Substitutions in a nanobody designed against a Planosporangium mesophilum monooxygenase

The nanobody covers a surface formed by helices, a loop and an adjoining strand of the antibiotic biosynthesis monooxygenase from Planosporangium mesophilum. All structures and binding changes described here come from computation, not experiment.

Target sequence: MTGVTTPTGRDHDLLTIIAALRAKPGKEQQLRQAAEAVVEPTRHEEGCIAYHLHQAIDDPTVFYFYENWAGPEALDAHMKTPHFQNFVATANDLLAGPIDIQRLRRIT

Starting nanobody: EVQLVESGGGLVQAGGSLRLSCAASGSISSIDTVGWYRQAPGKQRVVVASILFGIPFYYSNSVKGRFTISRDNAKNTVYLQMNSLKPEDTAVYYCWLKDRYNRNYWGQGTQVTVSS

This is the structural model for those sequences.
């Protein structure tokens, strides 16, 4: 009962991100390729707990990243990586609008 | 808490330039996204340009190559440099930001009028 393992086991340690991307019509495959290229390098970042790319089942222009980070500092570091910077440079001409970012705290 | 104050709007002839400023009060380091929207008469408010995580990220097709978004962290200010202005750019321009707590803040808007 008293053997508290770590403070890092608390619900507040995890930062969840859902990022929604929409491709311009006809640019779905190019956006997918650019987004896929960021996945493996991101998973090797120290504070990356989960990083998964999804495509909407009924709309091929819509993609989601589901991400879990050790904390906001890990996400800040991710934004400075060469692989993220390259994605930003590539995606601007492929997206139909800005990326929608939601920060979440996991409850369960 | 963040408050946004826009400035730099006005009347300008087609082909001219304006620079809009948006001064943010509060902790700008907690901002995930900041950008500019515009609303032309009788139209819906639409995105013009945005900075995601401090990086200029998106420009609408209608302004790409003519408008530049930038941020001065020391002044907590976001700029929209508007060059080669066209009558179609006439609108109220709104500064917008979204913080790390998913809260949206809007400025009061500044009128830009481009005469032919």
């Amino acid at each position: 009962m008293t053997g508290v393992t770590t403070p890092t086991g608390r619900d507040h340690d995890l930062l969840t991100i859902i990022a929604a991307l929409r491709a311009k019509p006809g640019k779905e495959q190019q956006l997918r390729q650019a987004a896929e290229a960021v996945v493996e390098p991101t998973r090797h970042e120290e504070g990356c707990i989960a990083y998964h790319l999804h495509q909407a089942i009924d709309d091929p222009t819509v993609f989601y990243f589901y991400e879990n980070w050790a904390g906001p500092e890990a996400l800040d570091a991710h934004m400075k990586t060469p692989h993220f910077q390259n994605f930003v440079a590539t995606a601007n001409d492929l997206l139909a609008g800005p990326i929608d970012i939601q920060r979440l705290r996991r409850i369960t | 808490e963040v408050q946004l104050v826009e400035s730099g709007g006005g009347l300008v002839q087609a082909g001219g330039s304006l620079r809009l400023s948006c001064a943010a009060s509060g902790s700008i380091s907690s901002i995930d996204t900041v950008g500019w929207y515009r609303q032309a008469p009788g139209k819906q408010r639409v995105v013009v340009a945005s900075i995601l995580f401090g990086i200029p990220f998106y420009y609408s097709n209608s302004v790409k190559g003519r408008f530049t978004i930038s941020r001065d962290n020391a002044k907590n200010t976001v700029y929209l440099q508007m060059n080669s202005l066209k009558p179609e750019d006439t609108a109220v321009y709104y500064c917008w930001l979204k913080d790390r707590y998913n809260r949206n803040y809007w400025g009061q808007g500044t009128q830009v009028t481009v005469s032919s």

Residues are numbered sequentially along each chain, without an antibody numbering scheme. Every substitution is in the binder, and each variant is compared with the baseline, the best design up to that point.

The first variant combines Y58W in CDR2 with N104Q in CDR3. Binder Tyr58 lies on the target loop from Ala96 to Pro98 and hydrogen-bonds to the Ala96 backbone, while Asn104 has no stable partner. Predicted binding is improved, and this variant becomes the baseline. Trp58 extends the contact to target Asn92 and Leu95 and bonds to the Leu95 backbone, although binder Ile55 loosens from target Phe84. Since Gln104 remains unengaged, the larger ring is the likelier, though unproven, source of the gain.

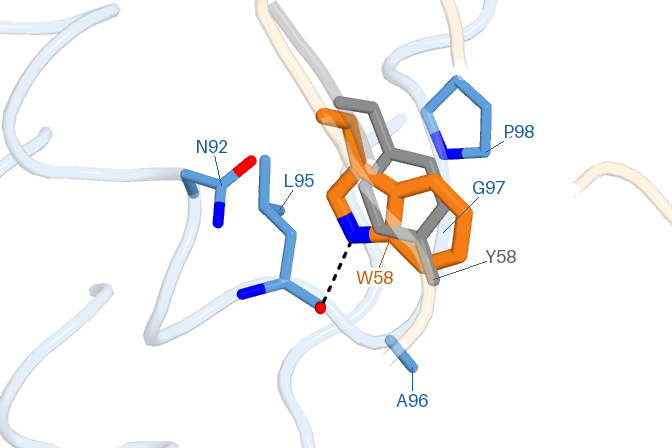
Y58W beside target Asn92 and Leu95 to Pro98, with the old side chain gray, the new one orange and target residues blue. The close-ups each come from a single predicted structure, whose polar contacts are dashed; the description keeps to bonds found in a majority of the models.

D32N, Y59E and N102L alter binder Asp32 in CDR1, which forms a salt bridge with target Arg103, Tyr59, whose backbone bonds to target Asn92, and Asn102, which bonds to the Arg103 backbone. The combination is predicted to be severely damaging. No reliable bound arrangement emerges, so the loss of polar anchors around Arg103 is only a possible explanation.

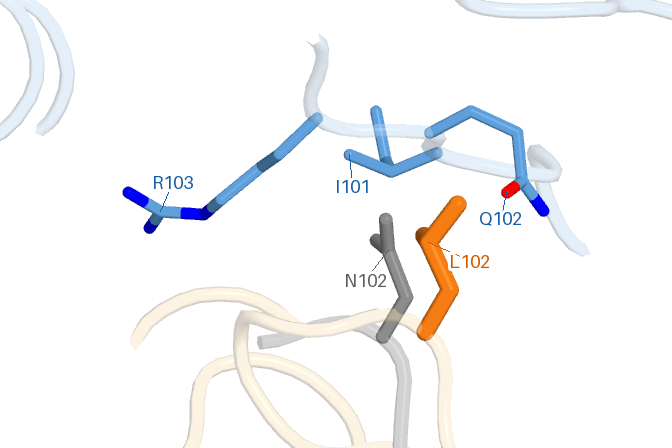
N102L, superimposed on the baseline pose, with target Ile101, Gln102 and Arg103.

The next variant carries D32G, L52M and W58M. Besides the salt-bridging aspartate and the loop-covering tryptophan, it replaces binder Leu52, which rests on target Ile99 and Ile101. The predicted effect is strongly negative. The binder again cannot be placed with confidence, perhaps because the strand and loop contacts are disturbed together.

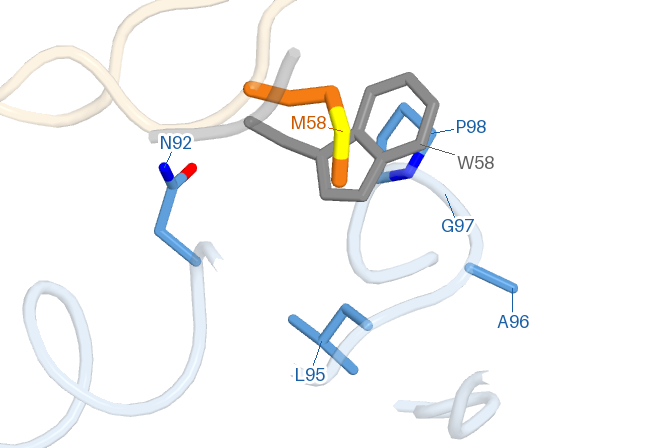
W58M with target Asn92 and Leu95 to Pro98.

W58R, Y59L and R100D change the binder's loop-covering ring, its neighbor bonded to target Asn92, and Arg100, which lies against target Arg103. Predicted binding is reduced. Arg58 takes over the backbone bond to Asn92, Leu59 moves onto target Gly97 and Pro98, and binder Asp100 still touches Arg103. This rearrangement probably replaces only part of the tryptophan's broad contact.

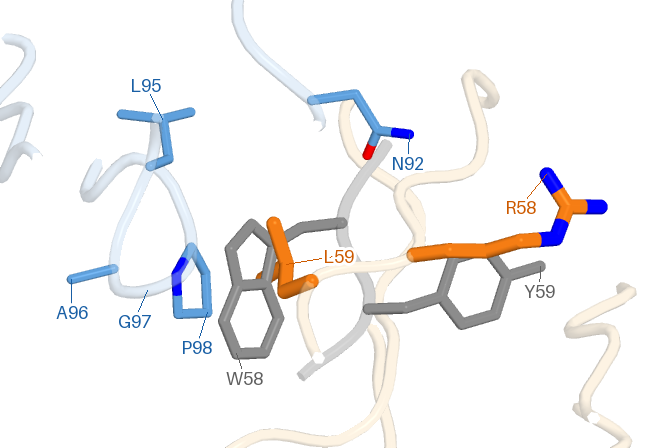
W58R and Y59L with target Asn92 and Leu95 to Pro98.

I55N and W58I pair a change at binder Ile55, which only grazes target Phe84, Gln85 and Val88, with another replacement of the tryptophan on the loop. Predicted binding falls sharply. Asn55 meets Val88, but Ile58 retains just a faint contact with target Asn92, suggesting that a short branched side chain cannot cover the loop as a flat ring does.

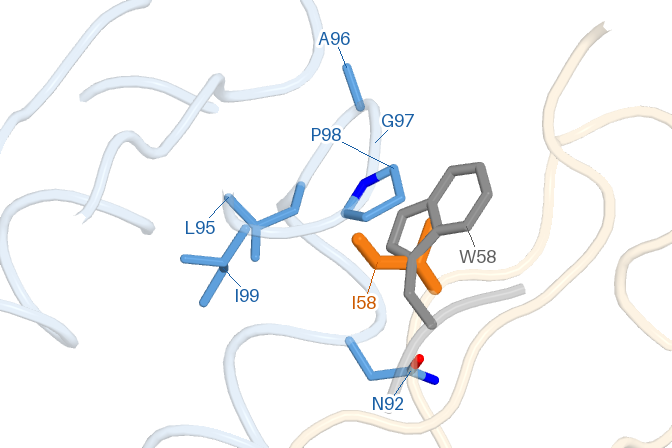
W58I with target Asn92 and Leu95 to Ile99.

D32G and N102R replace the binder residues that hold target Arg103 by its side chain and backbone, respectively. The pair is predicted to be highly damaging. Arg102 gains a salt bridge with target Asp100, a backbone bond to Ile101 and contact with Gln102, while binder Ile55 reaches target Met79. However, Gly32 contacts nothing consistently, and binder Lys98 loses its own bond to Ile101. The arginine appears to compete with the lysine while leaving Arg103 poorly held.

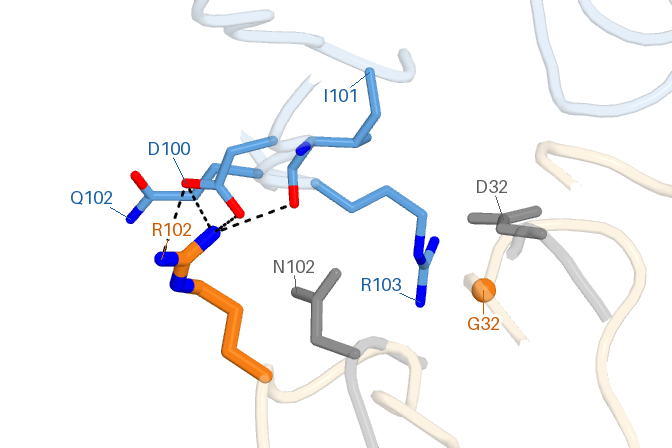
N102R and D32G with target Asp100 to Arg103.

L52M, F53W and R100W enlarge or lengthen binder side chains: Leu52 touches target Ile99 and Ile101, Phe53 touches Met79 and Ile101, and Arg100 touches Arg103. The predicted effect is markedly negative. Met52 loses Ile99, yet Trp53 adds target Leu75 and Arg103, Trp100 adds Pro72, and binder Asn102 bonds to target Gln102. These mostly broader contacts do not explain the decline, although the hydrophobic patch may fit the original shapes better.

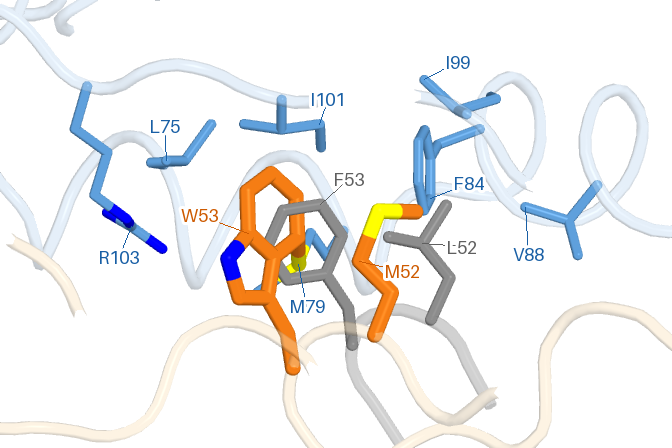
F53W and L52M with target Leu75, Met79, Ile99, Ile101 and Arg103.

D32Y and I55L exchange the binder's salt-bridge partner for target Arg103 and its light contact with Phe84, Gln85 and Val88. Predicted binding is greatly reduced. Tyr32 lies against Arg103 without balancing its charge, binder Arg100 loses contact with that residue, and Leu55 remains loosely placed. The missing salt bridge is a likely contributor.

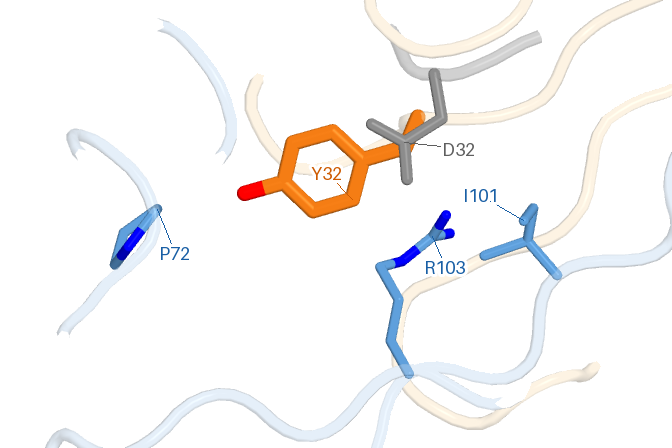
D32Y with target Pro72, Ile101 and Arg103.

I55L is then combined with Y59F, which removes the hydroxyl from the binder residue whose backbone bonds to target Asn92. The original Ile55 makes only glancing contact around target Phe84. This conservative pair is predicted to be damaging. Phe59 keeps the backbone bond and Leu55 skims target Met79, Phe84 and Gln85, so the contacts offer no clear cause.

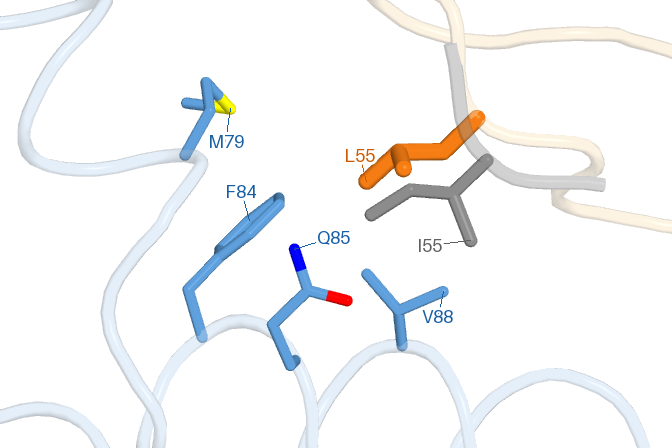
I55L with target Met79, Phe84, Gln85 and Val88.

F57H and R100Y replace binder Phe57, which sits against target Val88, Leu95 and Ile99, and Arg100, beside target Arg103. The predicted effect is positive, and both substitutions enter the baseline. His57 contacts target Pro98 and Ile99 and hydrogen-bonds to the Ile99 backbone, Tyr100 stays against Arg103, and binder Ile55 regains Phe84. A ring able to bond to exposed backbone and the removal of a positive charge near Arg103 may both help.

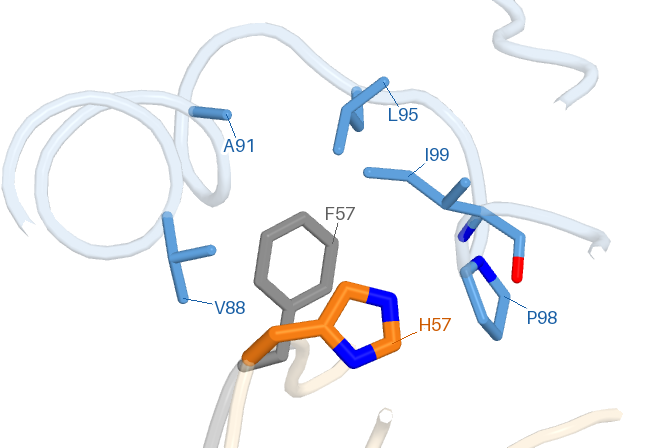
F57H with target Val88, Ala91, Leu95, Pro98 and Ile99.

W58N and K98H affect the binder's tryptophan on the loop and Lys98, which forms a salt bridge with target Asp100 and bonds to the Ile101 backbone. Predicted binding is drastically reduced. The model settles on no dependable pose, plausibly because both replacements are too short to preserve the original contacts.

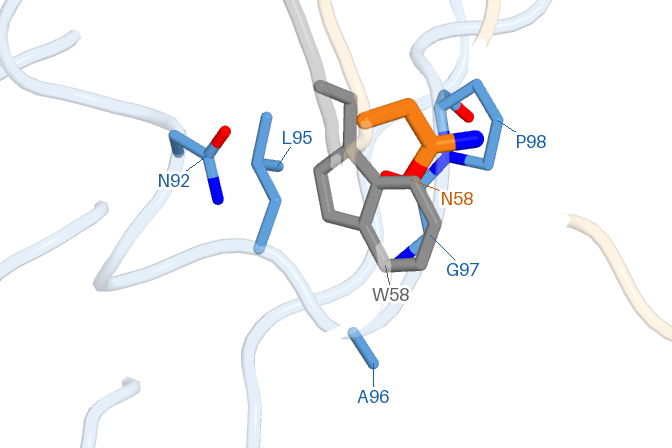
W58N, overlaid on the baseline pose, with target Asn92 and Leu95 to Pro98.

W58Y restores the starting residue on the target loop, where the tryptophan reaches from Asn92 to Pro98, and Y100E replaces the ring next to target Arg103. Predicted binding is essentially unchanged, and the baseline is retained. Tyr58 covers target Leu95 to Pro98 and bonds to the Ala96 backbone, while Glu100 touches Arg103 without forming a salt bridge. Either aromatic residue seems workable at position 58, although opposing effects of the two substitutions could cancel.

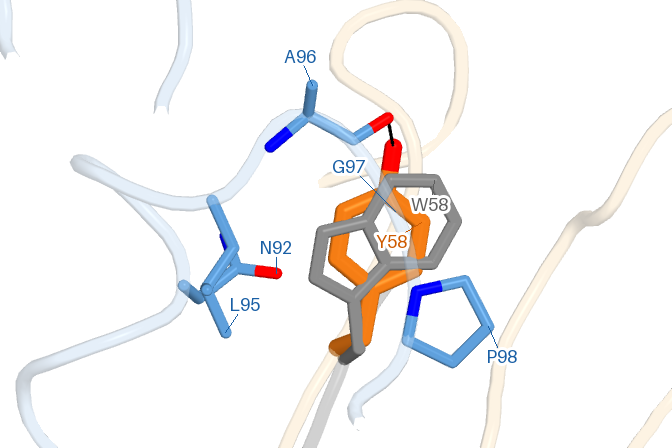
W58Y with target Asn92 and Leu95 to Pro98.

I55Y and W58L put a ring in place of binder Ile55, now against target Phe84 and Val88, and remove the ring from the loop. They are predicted to be very damaging. Tyr55 only brushes target Met79 and Lys80, and Leu58 keeps Leu95 and Gly97 but has no backbone bond. Hydrophobic character alone appears insufficient at either position.

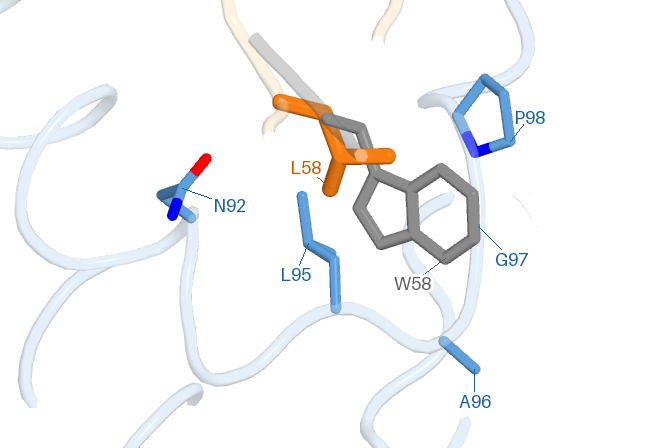
W58L with target Asn92 and Leu95 to Pro98.

L52W, F53V and I55S reshape the binder's hydrophobic cluster. Leu52 contacts target Ile99 and Ile101, Phe53 contacts Leu75, Met79 and Ile101, and Ile55 contacts Phe84 and Val88. The predicted effect is heavily negative. Trp52 spreads over Met79, Phe84 and Ile101, Val53 scarcely reaches Met79, and Ser55 keeps only Val88. Binder Pro56 also meets Val88, and His57 leaves target Pro98 and Ile99 for Asn92, suggesting that the redistributed bulk displaces CDR2.

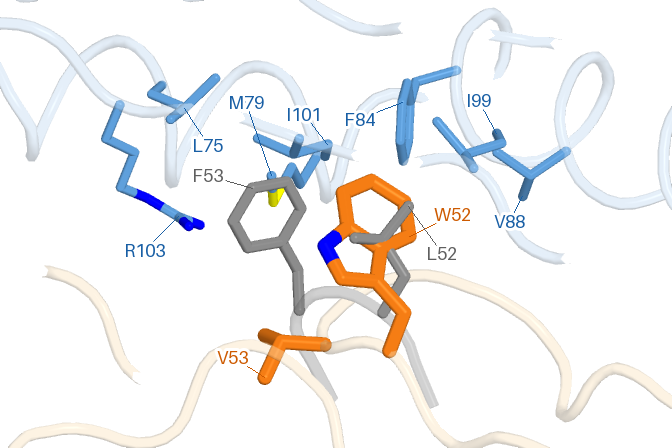
L52W and F53V with target Leu75, Met79, Phe84, Ile99 and Ile101.

K98H and N102Y change binder residues along the target strand, where Lys98 engages Asp100 and the Ile101 backbone and Asn102 engages Gln102 and the Arg103 backbone. Predicted binding drops steeply. His98 hardly reaches Ile101, and Tyr102 touches and bonds to Gln102 but leaves Arg103. The salt bridge and both backbone bonds disappear, probably loosening CDR3 from the strand.

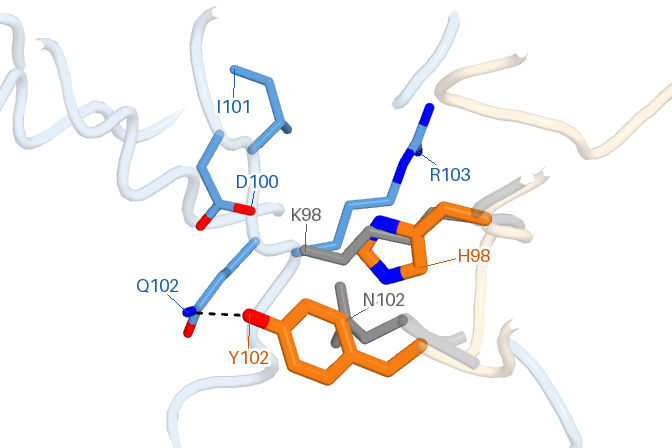
N102Y and K98H with target Asp100 to Arg103.

T33L, K98Q and Y100T alter binder Thr33, which has no consistent contact, Lys98, paired with target Asp100 and the Ile101 backbone, and Tyr100, against Arg103. The combination is predicted to be advantageous and becomes the baseline. Leu33 adds contact with Ile101, Gln98 keeps the backbone bond without the salt bridge, Thr100 still touches Arg103, and binder Phe53 gains target Phe84. Fuller hydrophobic packing may account for the gain, and the backbone bond at position 98 appears to matter more than the charge.

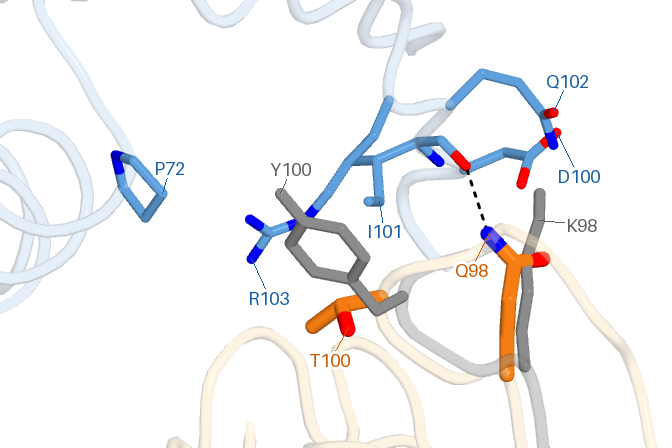
K98Q and Y100T with target Pro72 and Asp100 to Arg103.

This design is the best overall, carrying T33L, F57H, Y58W, K98Q, R100T and N104Q relative to the start. Its interface is modelled with confidence, and its predicted binding is greatly improved.

Final nanobody: EVQLVESGGGLVQAGGSLRLSCAASGSISSIDLVGWYRQAPGKQRVVVASILFGIPHWYSNSVKGRFTISRDNAKNTVYLQMNSLKPEDTAVYYCWLQDTYNRQYWGQGTQVTVSS

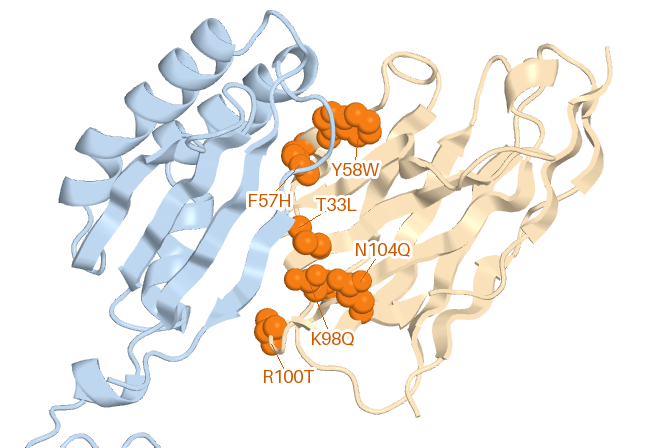
The final complex, with the target pale blue, the binder pale orange and side chains that differ from the start as orange spheres.

Because substitutions are tested in groups, individual preferences remain inferences. On the hydrophobic patch formed by target Leu75, Met79, Phe84, Val88, Ile99 and Ile101, the predictions favor closely fitting binder side chains: Leu33, Leu52, Phe53 and Ile55. Along the loop, they favor tryptophan or tyrosine at position 58 and a ring capable of hydrogen bonding, such as histidine, at 57. Binder Tyr59, Asn61 and Lys64 retain polar contacts with target Asn92, Lys24 and Asp93, respectively.

At the strand, the predictions favor binder Asp32 opposite target Arg103, asparagine at 102, and glutamine or lysine at 98 to reach the Ile101 backbone. Position 100 accepts varied side chains. The changes to avoid are removing the charge at 32, placing a nonaromatic residue at 58 or histidine at 98, replacing Asn102, and reshaping the cluster at 52, 53 and 55, since every variant containing one of them has lower predicted binding.